Nanobody design against a YbjN domain-containing protein from Abyssibacter

Target sequence (possibly a single domain of the protein): MGLHVTGLRLLAGLLLITAPLTAVASKQCTDTFYFTHQADLSAALEQRGIPHELDEDGDYELSIDGHVTYLIISKRALTLYGAWTGSDVGLEEMNQWNLEYRFSRAYIDEDGDPVLESDLDFEGGVCFSTITTFIETYEGSLEDFVDLISN

Starting nanobody, with residues numbered sequentially along the chain: QVQLQESGGGLVQPGGSLTLSCAASGYTFIKYRNGWFRQAPGKENEGVAAISSGGKSTTYADSVKGRFTISRDNAKDTVYLRMNSLKPEDTAIYYCASQRPIPRDGVRYDYWGQGTQVTVSS

This is the structural model for those sequences.
């Protein structure tokens, strides 16, 4: 519900009890998503041109620039997650990432592999554009992260 | 549908050995961290052993260190608990469980087996 973006609208009328100047429809989120409906995620992935398969857990296995990535649905969040075997990077590189980049986090997992992940909290509902922006942001982070772990 | 099926429990004398197996199906097993838990009569459920998704990291409860070994075979979607030098205190129902690498809110382990009884008695 919280429809909040105020458009700029021209109104004529002196002493009108209210006279907001509004432009037409700056966009407002017309639908909110809580991700009990996988079709909306499939649509966002298709809009980004991302190959994907839905697994038996109800999670998506994605291919982003040839890298396997998981899109995980939980009770209140979407998570994008990738892990890379065979890399020589360690905690110093992960800390450097976390100091220099926003919108993701990096760490070394229990198997010694670098991981890149990001969350979107949808507890209050999000727009479709929120979903596509979340995915697009991770795509950019993944590109930079792969450069980091490949050198 | 997800299933975790434990096997290998039974009756054994003190000092004996058993190996428990847990066969997983219906989900992508290799993504998951796995653990063994046990519940003795009148006691709370306790963690016994855990193994990372790639199998490179293991942890154990102090009460079983040096006696129990957890392992996994990702080609067979199976996790094992080798139990040596069994004591009467090890008598319990043993459960396997799987934890997604990205935990869901408020849930530590996503999937649980039905359990297998281990009884250590003369």
């Amino acid at each position: 519900m919280g429809l909040h973006v105020t458009g700029l609208r021209l109104l004529a009328g002196l002493l009108l009890i209210t006279a907001p100047l509004t432009a037409v429809a700056s966009k407002q989120c017309t639908d909110t998503f809580y991700f009990t409906h996988q079709a909306d995620l499939s649509a966002a992935l298709e809009q980004r041109g991302i190959p994907h398969e839905l697994d038996e857990d109800g999670d998506y296995e994605l291919s982003i620039d040839g890298h396997v990535t998981y899109l995980i649905i939980s009770k209140r969040a979407l998570t994008l997650y990738g892990a890379w075997t065979g890399s020589d990077v360690g905690l110093e590189e992960m800390n450097q990432w976390n100091l220099e980049y926003r919108f993701s986090r990096a760490y070394i997992d229990e198997d010694g592999d670098p991981v890149l992940e990001s969350d979107l909290d949808f507890e209050g509902g999000v727009c479709f554009s929120t979903i596509t922006t979340f995915i697009e942001t991770y795509e950019g982070s993944l590109e930079d992260f792969v450069d980091l772990i490949s050198n | 549908q997800v299933q975790l099926q434990e096997s290998g429990g039974g009756l054994v004398q003190p000092g004996g050995s058993l190996t428990l197996s847990c066969a997983a199906s219906g989900y992508t097993f290799i993504k998951y961290r796995n653990g063994w838990f046990r519940q003795a009569p009148g006691k709370e459920n306790e963690g016994v052993a855990a193994i990372s998704s790639g199998g490179k990291s293991t942890t154990y409860a102090d009460s079983v260190k040096g006696r129990f070994t957890i392992s996994r075979d990702n080609a067979k979607d199976t996790v094992y608990l080798r139990m040596n030098s069994l004591k009467p205190e090890d008598t319990a129902i043993y459960y396997c469980a799987s934890q997604r690498p990205i935990p869901r809110d408020g849930v530590r382990y996503d999937y649980w087996g039905q359990g297998t009884q281990v009884t250590v008695s003369s």

All structures and binding outcomes here were computed predictions, not measurements.

1. Carrying p.Tyr32Ile, p.Ser57Asn and p.Asp105Leu, the binder was predicted to bind far more weakly than the reference, which at this point was the starting design. In the reference, CDR1 Tyr32 lay against target Asp57 and hydrogen-bonded to it, CDR2 Ser57 rested on target Glu110, and CDR3 Asp105 only grazed target Ser74. The mutant could not be placed reliably on the target, so its contacts were unknown. Isoleucine has no hydrogen-bonding side chain, which made position 32 a plausible source of the loss, though the edits were not tested separately. None was kept.

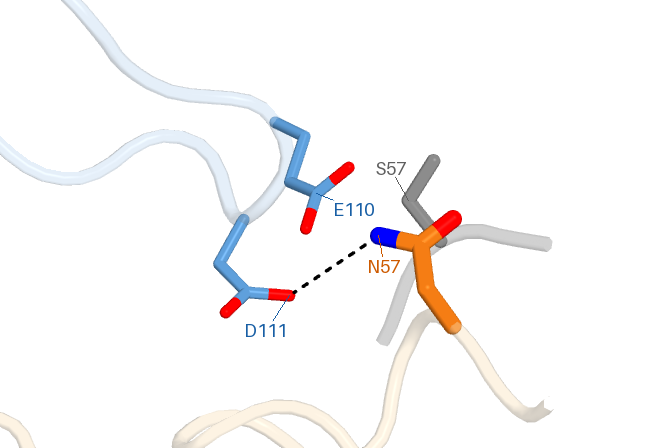
Close-up of p.Ser57Asn near target Glu110 and Asp111, with the old side chain in gray, the new one in orange and target residues in blue. The close-ups each come from a single predicted structure, whose polar contacts are dashed; only those that persist from model to model count as bonds in the text.

2. In the computational screen, p.Arg33Asn with p.Lys56Arg was predicted to strengthen binding. CDR2 Arg56 kept the hydrogen bonds and packing that lysine had made with target Asp111 and added a salt bridge to target Asp113. Arginine's broad, charged tip is well suited to pairing with carboxylates. In CDR1, Asn33 gave up the salt bridge to target Glu110, but binder Arg104 formed one in its place, while binder Ser57 eased away from that glutamate. The gain may have come from reaching Asp113 while Glu110 still had a charged partner. This mutant became the reference.

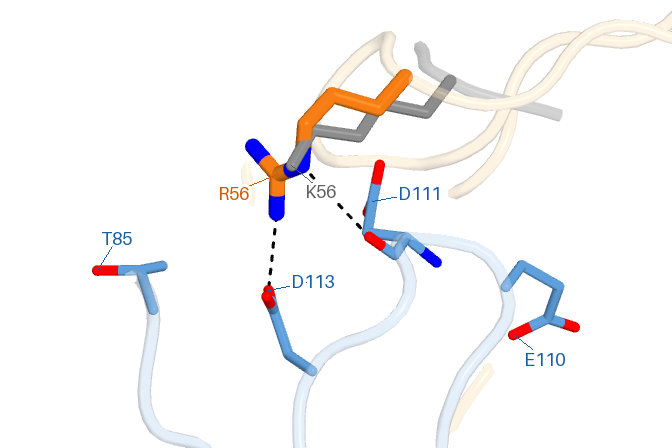
Close-up of p.Lys56Arg with target Thr85, Glu110, Asp111 and Asp113.

3. With p.Thr28His, p.Ser52Gly, p.Arg56Lys and p.Tyr111Leu, the modelled association deteriorated sharply, and no dependable binding geometry emerged. In the reference, CDR1 Thr28 hydrogen-bonded to target Asp57, and CDR2 Ser52 sat against target Glu110 while hydrogen-bonding to target Asp111. Both hydroxyls were removed, and position 56 returned to the lysine that had not bridged to target Asp113. Binder Tyr111, in CDR3, had been only marginally in contact with target Asp57. Several polar contacts were thus put at risk together, and the reference was retained.

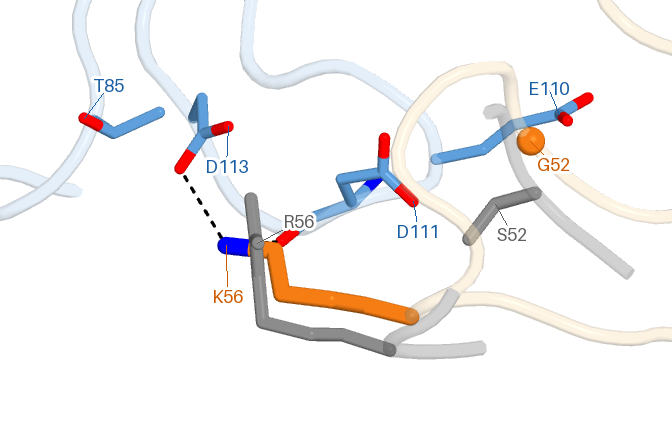
Close-up of p.Arg56Lys and p.Ser52Gly with target Thr85, Glu110, Asp111 and Asp113.

4. Predicted binding with p.Tyr27Asp, p.Asn33Trp, p.Gly55Ala and p.Arg56Leu worsened greatly, leaving the binder without a well-defined position. Leucine could not reproduce the salt bridge from binder Arg56 to target Asp113. Binder Asp27 put a negative charge where tyrosine had brushed target Glu56 and Asp57, and Trp33 added bulk beside target Glu110. Alanine may also have strained the CDR2 loop at Gly55, whose backbone had hydrogen-bonded to target Asp111. Any of these could have contributed, and all were dropped.

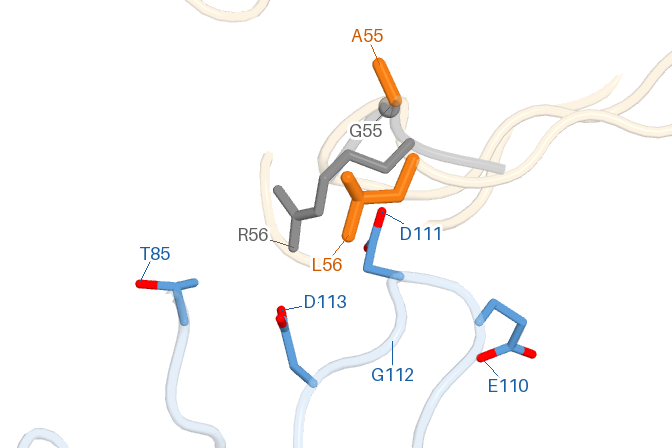
Close-up of p.Arg56Leu and p.Gly55Ala, laid onto the reference pose, with target Thr85, Glu110, Asp111, Gly112 and Asp113.

5. Carrying p.Gly26Ala, p.Tyr27Trp and p.Ser52Gly, the binder formed a much weaker predicted interaction than the reference did. Its placement was too uncertain for contacts to be read. Binder Gly26 and Tyr27 had been at the fringe of the interface, near target Glu56, whereas binder Ser52 had directly engaged target Glu110 and Asp111. Losing the serine was the simplest explanation, although the larger CDR1 residues might have disturbed their own loop. The reference did not change.

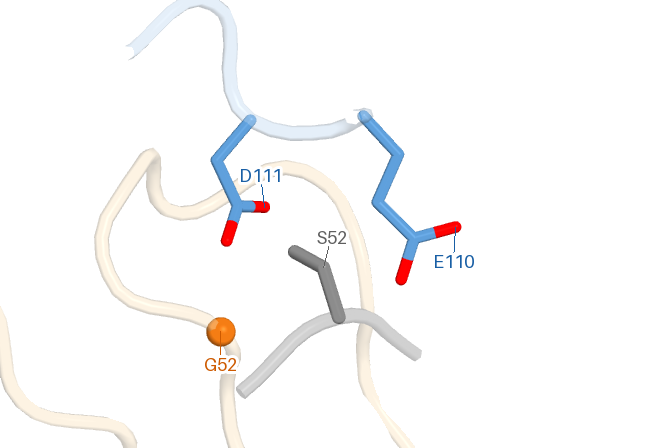
Close-up of p.Ser52Gly with target Glu110 and Asp111.

6. The pair p.Tyr32Asn and p.Ser52Gly was predicted to weaken binding severely. The binder shifted on the target. Its Asn32 found no lasting partner where tyrosine had engaged target Asp57, and its Gly52 only skimmed target Asp111. Neighbouring contacts suffered too: binder Thr28 lost its hydrogen bond to target Asp57, binder Gly55 lost its bond to target Asp111, and binder Ser53 now reached Asp111 through its backbone instead of its side chain. New contacts from binder Gln1 to target Glu56 and binder Thr28 to target Tyr70 did not compensate. This suggested that Tyr32, Ser52 or both helped seat the loops, and neither edit was kept.

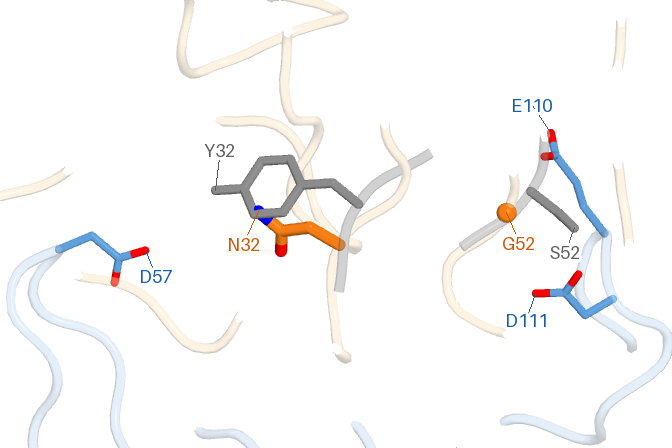
Close-up of p.Ser52Gly and p.Tyr32Asn with target Asp57, Glu110 and Asp111.

7. With p.Lys31Glu, p.Ser52Leu and p.Gly55Asn, the computed association seemed to deteriorate drastically, and the model settled on no credible complex. CDR1 Lys31 had formed salt bridges with target Asp55, Asp57 and Asp59 and had lain against target Tyr70. A glutamate facing that acidic cluster would be expected to be repelled. In CDR2, Leu52 lacked the hydroxyl that had bonded to target Asp111, and Asn55 added a side chain where the backbone met that same aspartate. The edits were discarded.

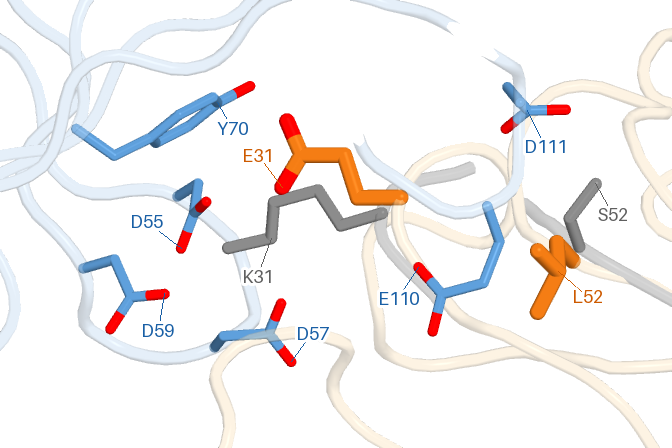
Close-up of p.Lys31Glu and p.Ser52Leu, laid onto the reference pose, with target Asp55, Asp57, Asp59, Tyr70, Glu110 and Asp111.

8. Predicted binding with p.Tyr27Phe and p.Asn33Thr held at about the level of the reference. Binder Phe27 touched target Glu56 and Asp57 as lightly as tyrosine had, so the hydroxyl appeared dispensable. Binder Thr33 had no consistent target contact, but asparagine had scarcely reached target Glu110 either. Binder Ser53 lost its hydrogen bond to target Asp111 at no evident overall cost. With nothing gained, the reference stayed.

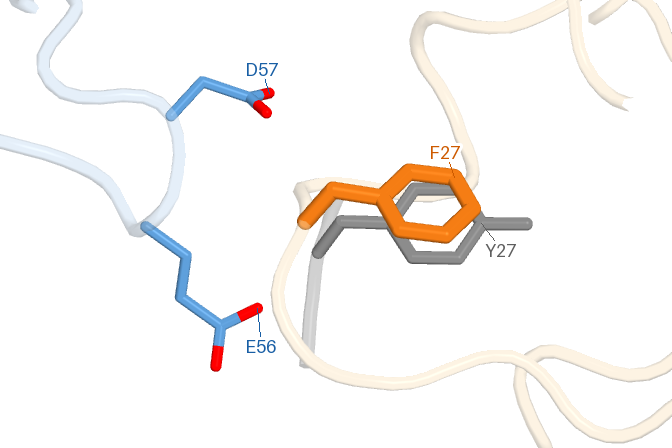
Close-up of p.Tyr27Phe with target Glu56 and Asp57.

9. Carrying p.Thr28His, p.Ser52Asn, p.Arg56Tyr and p.Ser57Tyr, the binder was predicted to interact far more weakly than the reference, with no trustworthy docked arrangement. Binder Tyr56 lacked the charge that had paired with target Asp113, and binder Tyr57 put a large ring where serine had just reached target Glu110 and Asp111. Asn52 and His28 could still hydrogen-bond in principle, but their shapes may not have suited the bonds that serine and threonine had made to target Asp111 and Asp57, respectively. Nothing was carried forward.

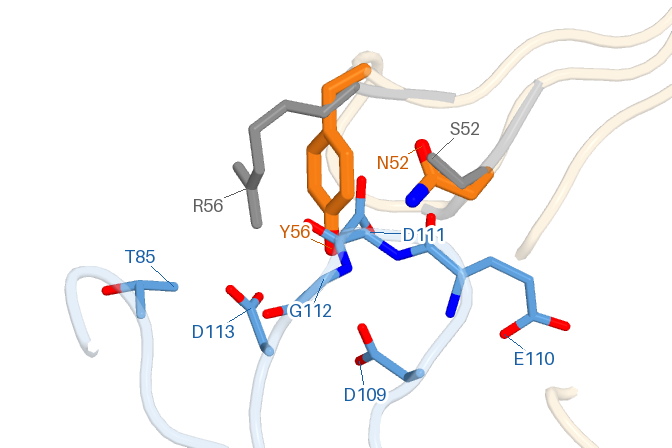
Close-up of p.Arg56Tyr and p.Ser52Asn, laid onto the reference pose, with target Thr85, Asp109, Glu110, Asp111, Gly112 and Asp113.

10. In the screen, p.Asn33Lys, p.Ser53Pro, p.Gly54Lys and p.Ile102Met together were predicted to strengthen binding. Binder Lys33 lay along target Glu110 and took over the salt bridge from binder Arg104. Binder Lys54 preserved glycine's backbone hydrogen bond to target Asp111, while its side chain rested on target Thr85 and Asp111 and bridged to Asp113. Binder Pro53 gave up serine's bond to target Asp111. In CDR3, the longer, flexible Met102 covered target Thr79 as well as Tyr81, which isoleucine had already touched. Added positive charge facing the acidic surface and broader packing probably helped, though their shares could not be separated. All four edits entered the reference.

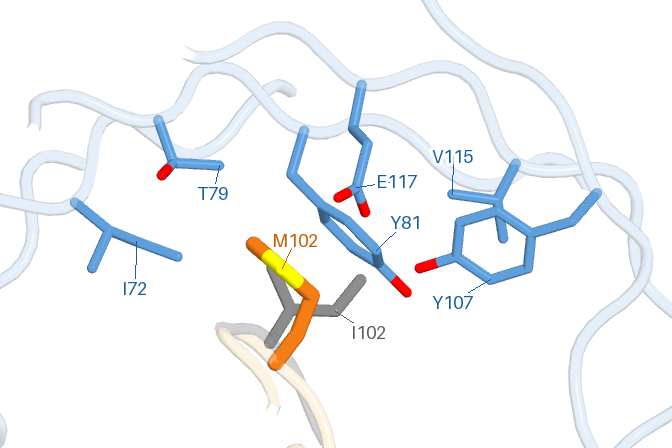
Close-up of p.Ile102Met with target Ile72, Thr79, Tyr81, Tyr107, Val115 and Glu117.

11. With p.Tyr27Ser and p.Ser52Arg, the modelled association deteriorated steeply, and the binder's position became uncertain. An arginine at binder position 52 might have seemed suited to target Glu110 and Asp111, but serine had already been in close contact with them, and a long side chain may not have fitted. Binder Ser27 also removed an aromatic ring that, despite little contact with the target, could have supported CDR1. Both edits were rejected.

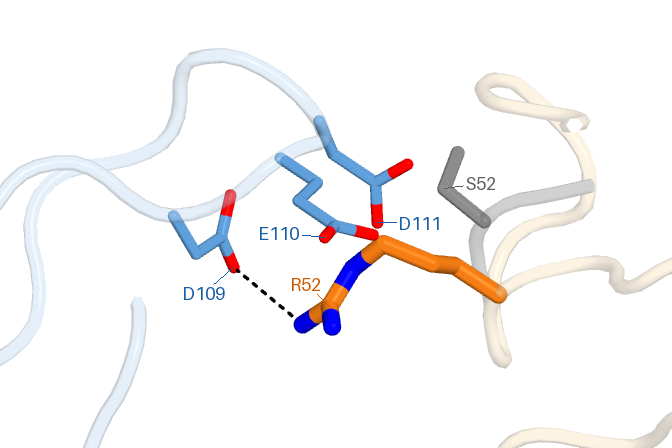
Close-up of p.Ser52Arg with target Asp109, Glu110 and Asp111.

12. Predicted binding with p.Pro101Val, p.Pro103Gly and p.Gly106Ser, all in CDR3, improved. Pro103 had rested on target Ile72, whereas Gly103 made a backbone hydrogen bond to target Glu117. Unlike proline, glycine has a backbone NH to offer a carboxylate. Val101 came into light contact with target Tyr81 and Tyr107, where proline had made no persistent contact, and binder Met102 extended its packing to target Tyr70. Position 106 had no stable partner before or after. Removing the prolines may have let the loop fit the target's strands more closely. The mutant became the reference.

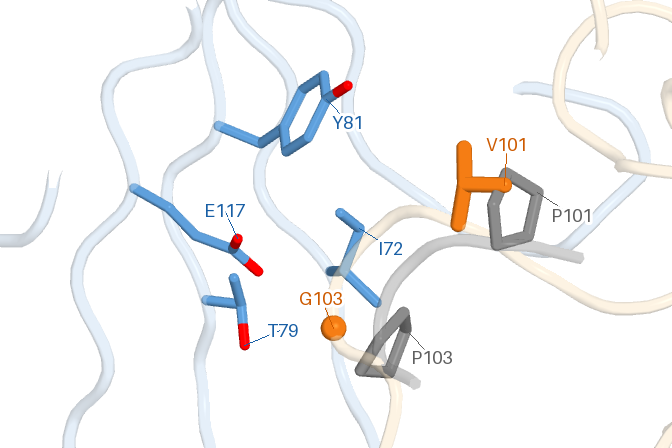
Close-up of p.Pro103Gly and p.Pro101Val with target Ile72, Thr79, Tyr81 and Glu117.

13. Carrying p.Lys54Gly, p.Arg56Lys, p.Val101Pro and p.Met102Ile, the binder formed a weaker predicted interaction than the reference did. Each edit restored a starting residue. Binder Gly54 and Lys56 kept their backbone hydrogen bonds to target Asp111, but neither bridged to target Asp113. Binder Ile102 still met target Ile72 and Tyr81 but no longer Tyr70, Pro101 lost valine's light contacts, and Lys33 stopped packing against target Glu110. Binder Ser57 settled onto that glutamate and binder Asp105 bonded to the backbone of target Lys75, apparently without making up the difference. The result supported the replaced residues as a group, and they were retained.

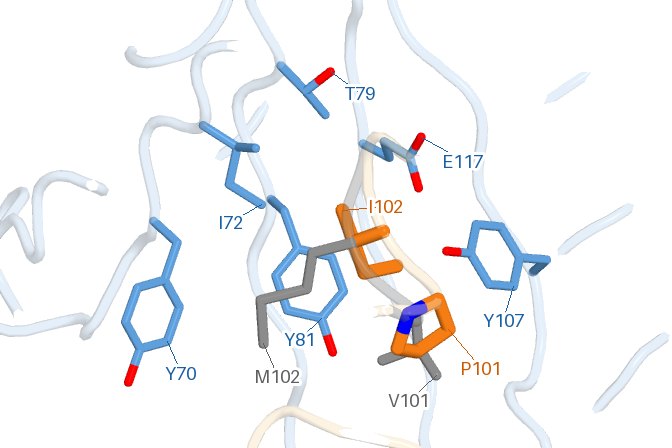
Close-up of p.Met102Ile and p.Val101Pro with target Tyr70, Ile72, Thr79, Tyr81, Tyr107 and Glu117.

14. The pair p.Lys31Asn and p.Lys33Tyr was predicted to weaken binding heavily, and no convincing complex was obtained. The edits removed the CDR1 charges that had paired with target Asp55, Asp57 and Asp59 on one side and target Glu110 on the other. Earlier designs had tolerated neutral asparagine or threonine at binder position 33, so the loss of Lys31 or the bulk of Tyr33 seemed a likelier cause than the missing charge at 33 alone. The reference stood.

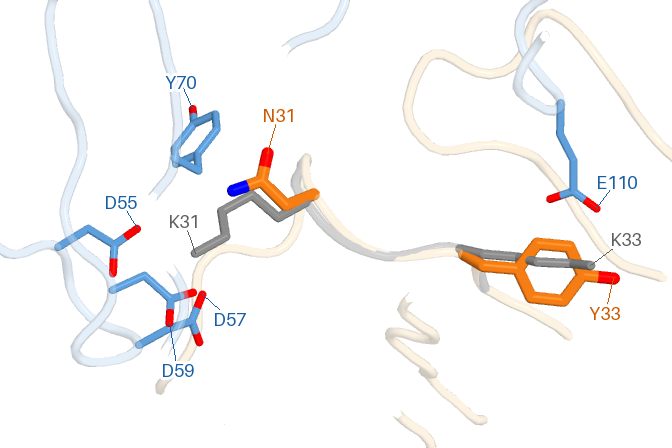
Close-up of p.Lys31Asn and p.Lys33Tyr, laid onto the reference pose, with target Asp55, Asp57, Asp59, Tyr70 and Glu110.

15. With p.Lys31Gln, p.Ser52Lys, p.Lys54Arg and p.Val101Ile, the computed association deteriorated greatly, and the binding mode was unresolved. Binder Gln31 could not form salt bridges with the target's aspartate cluster, and binder Lys52 replaced the compact serine at target Glu110 and Asp111. Binder Arg54, near target Asp113, and Ile101, near target Tyr81 and Tyr107, were conservative changes whose own effects could not be judged in this company. None was adopted.

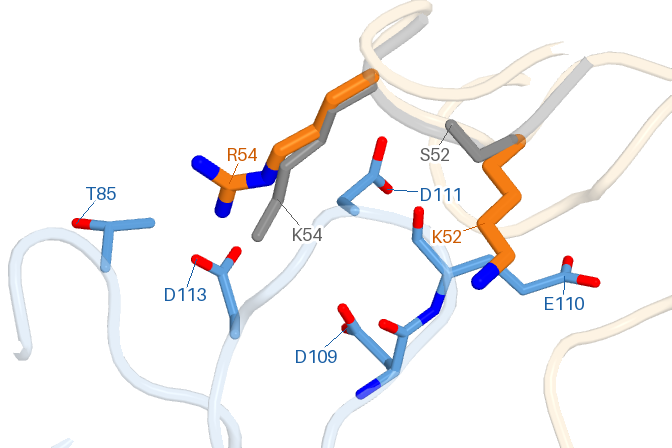
Close-up of p.Lys54Arg and p.Ser52Lys, laid onto the reference pose, with target Thr85, Asp109, Glu110, Asp111 and Asp113.

The best design overall was mutant 12, which had a confidently modelled interface and was predicted to bind far better than the starting nanobody. It differed from the start by p.Arg33Lys, p.Ser53Pro, p.Gly54Lys, p.Lys56Arg, p.Pro101Val, p.Ile102Met, p.Pro103Gly and p.Gly106Ser.

Final sequence: QVQLQESGGGLVQPGGSLTLSCAASGYTFIKYKNGWFRQAPGKENEGVAAISPKGRSTTYADSVKGRFTISRDNAKDTVYLRMNSLKPEDTAIYYCASQRVMGRDSVRYDYWGQGTQVTVSS

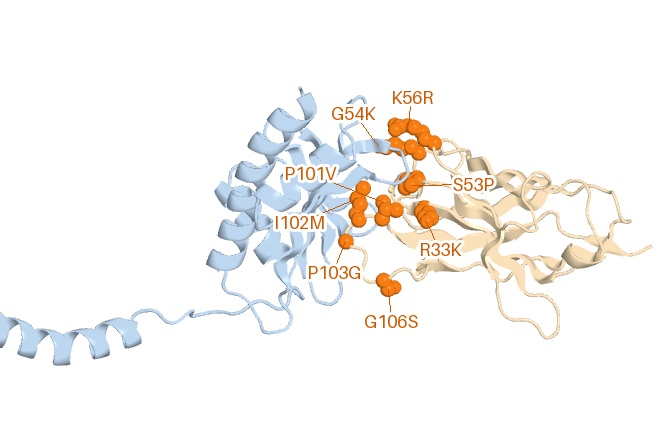
The whole final complex, with the target in pale blue, the binder in pale orange and side chains that differ from the start as orange spheres.

The predictions favored a binder that met this acidic surface with well-placed positive charges and hydrogen-bond donors. In CDR1, that meant Lys31 facing target Asp55, Asp57 and Asp59, Thr28 and Tyr32 hydrogen-bonding to target Asp57, and Lys33 pairing with target Glu110. In CDR2, it meant a small hydroxyl side chain at 52 against target Glu110 and Asp111, the backbone of residues 54 to 56 bonding to Asp111, and long basic side chains, Lys54 and Arg56, reaching target Asp113. In CDR3, they favored a flexible hydrophobic Met102 over target Tyr70, Ile72 and Tyr81, in a loop with Val101 and with Gly103 offering its backbone to target Glu117.

The predictions disfavored neutral or acidic residues at binder position 31, bulky aromatics at 33, uncharged residues at 56, and the replacements tried for Thr28, Tyr32 and Gly55. Every mutant that replaced Ser52 fared far worse in the models, even when the new residue was positively charged. Because edits were always made in combination, these preferences were inferences from recurring patterns rather than isolated effects.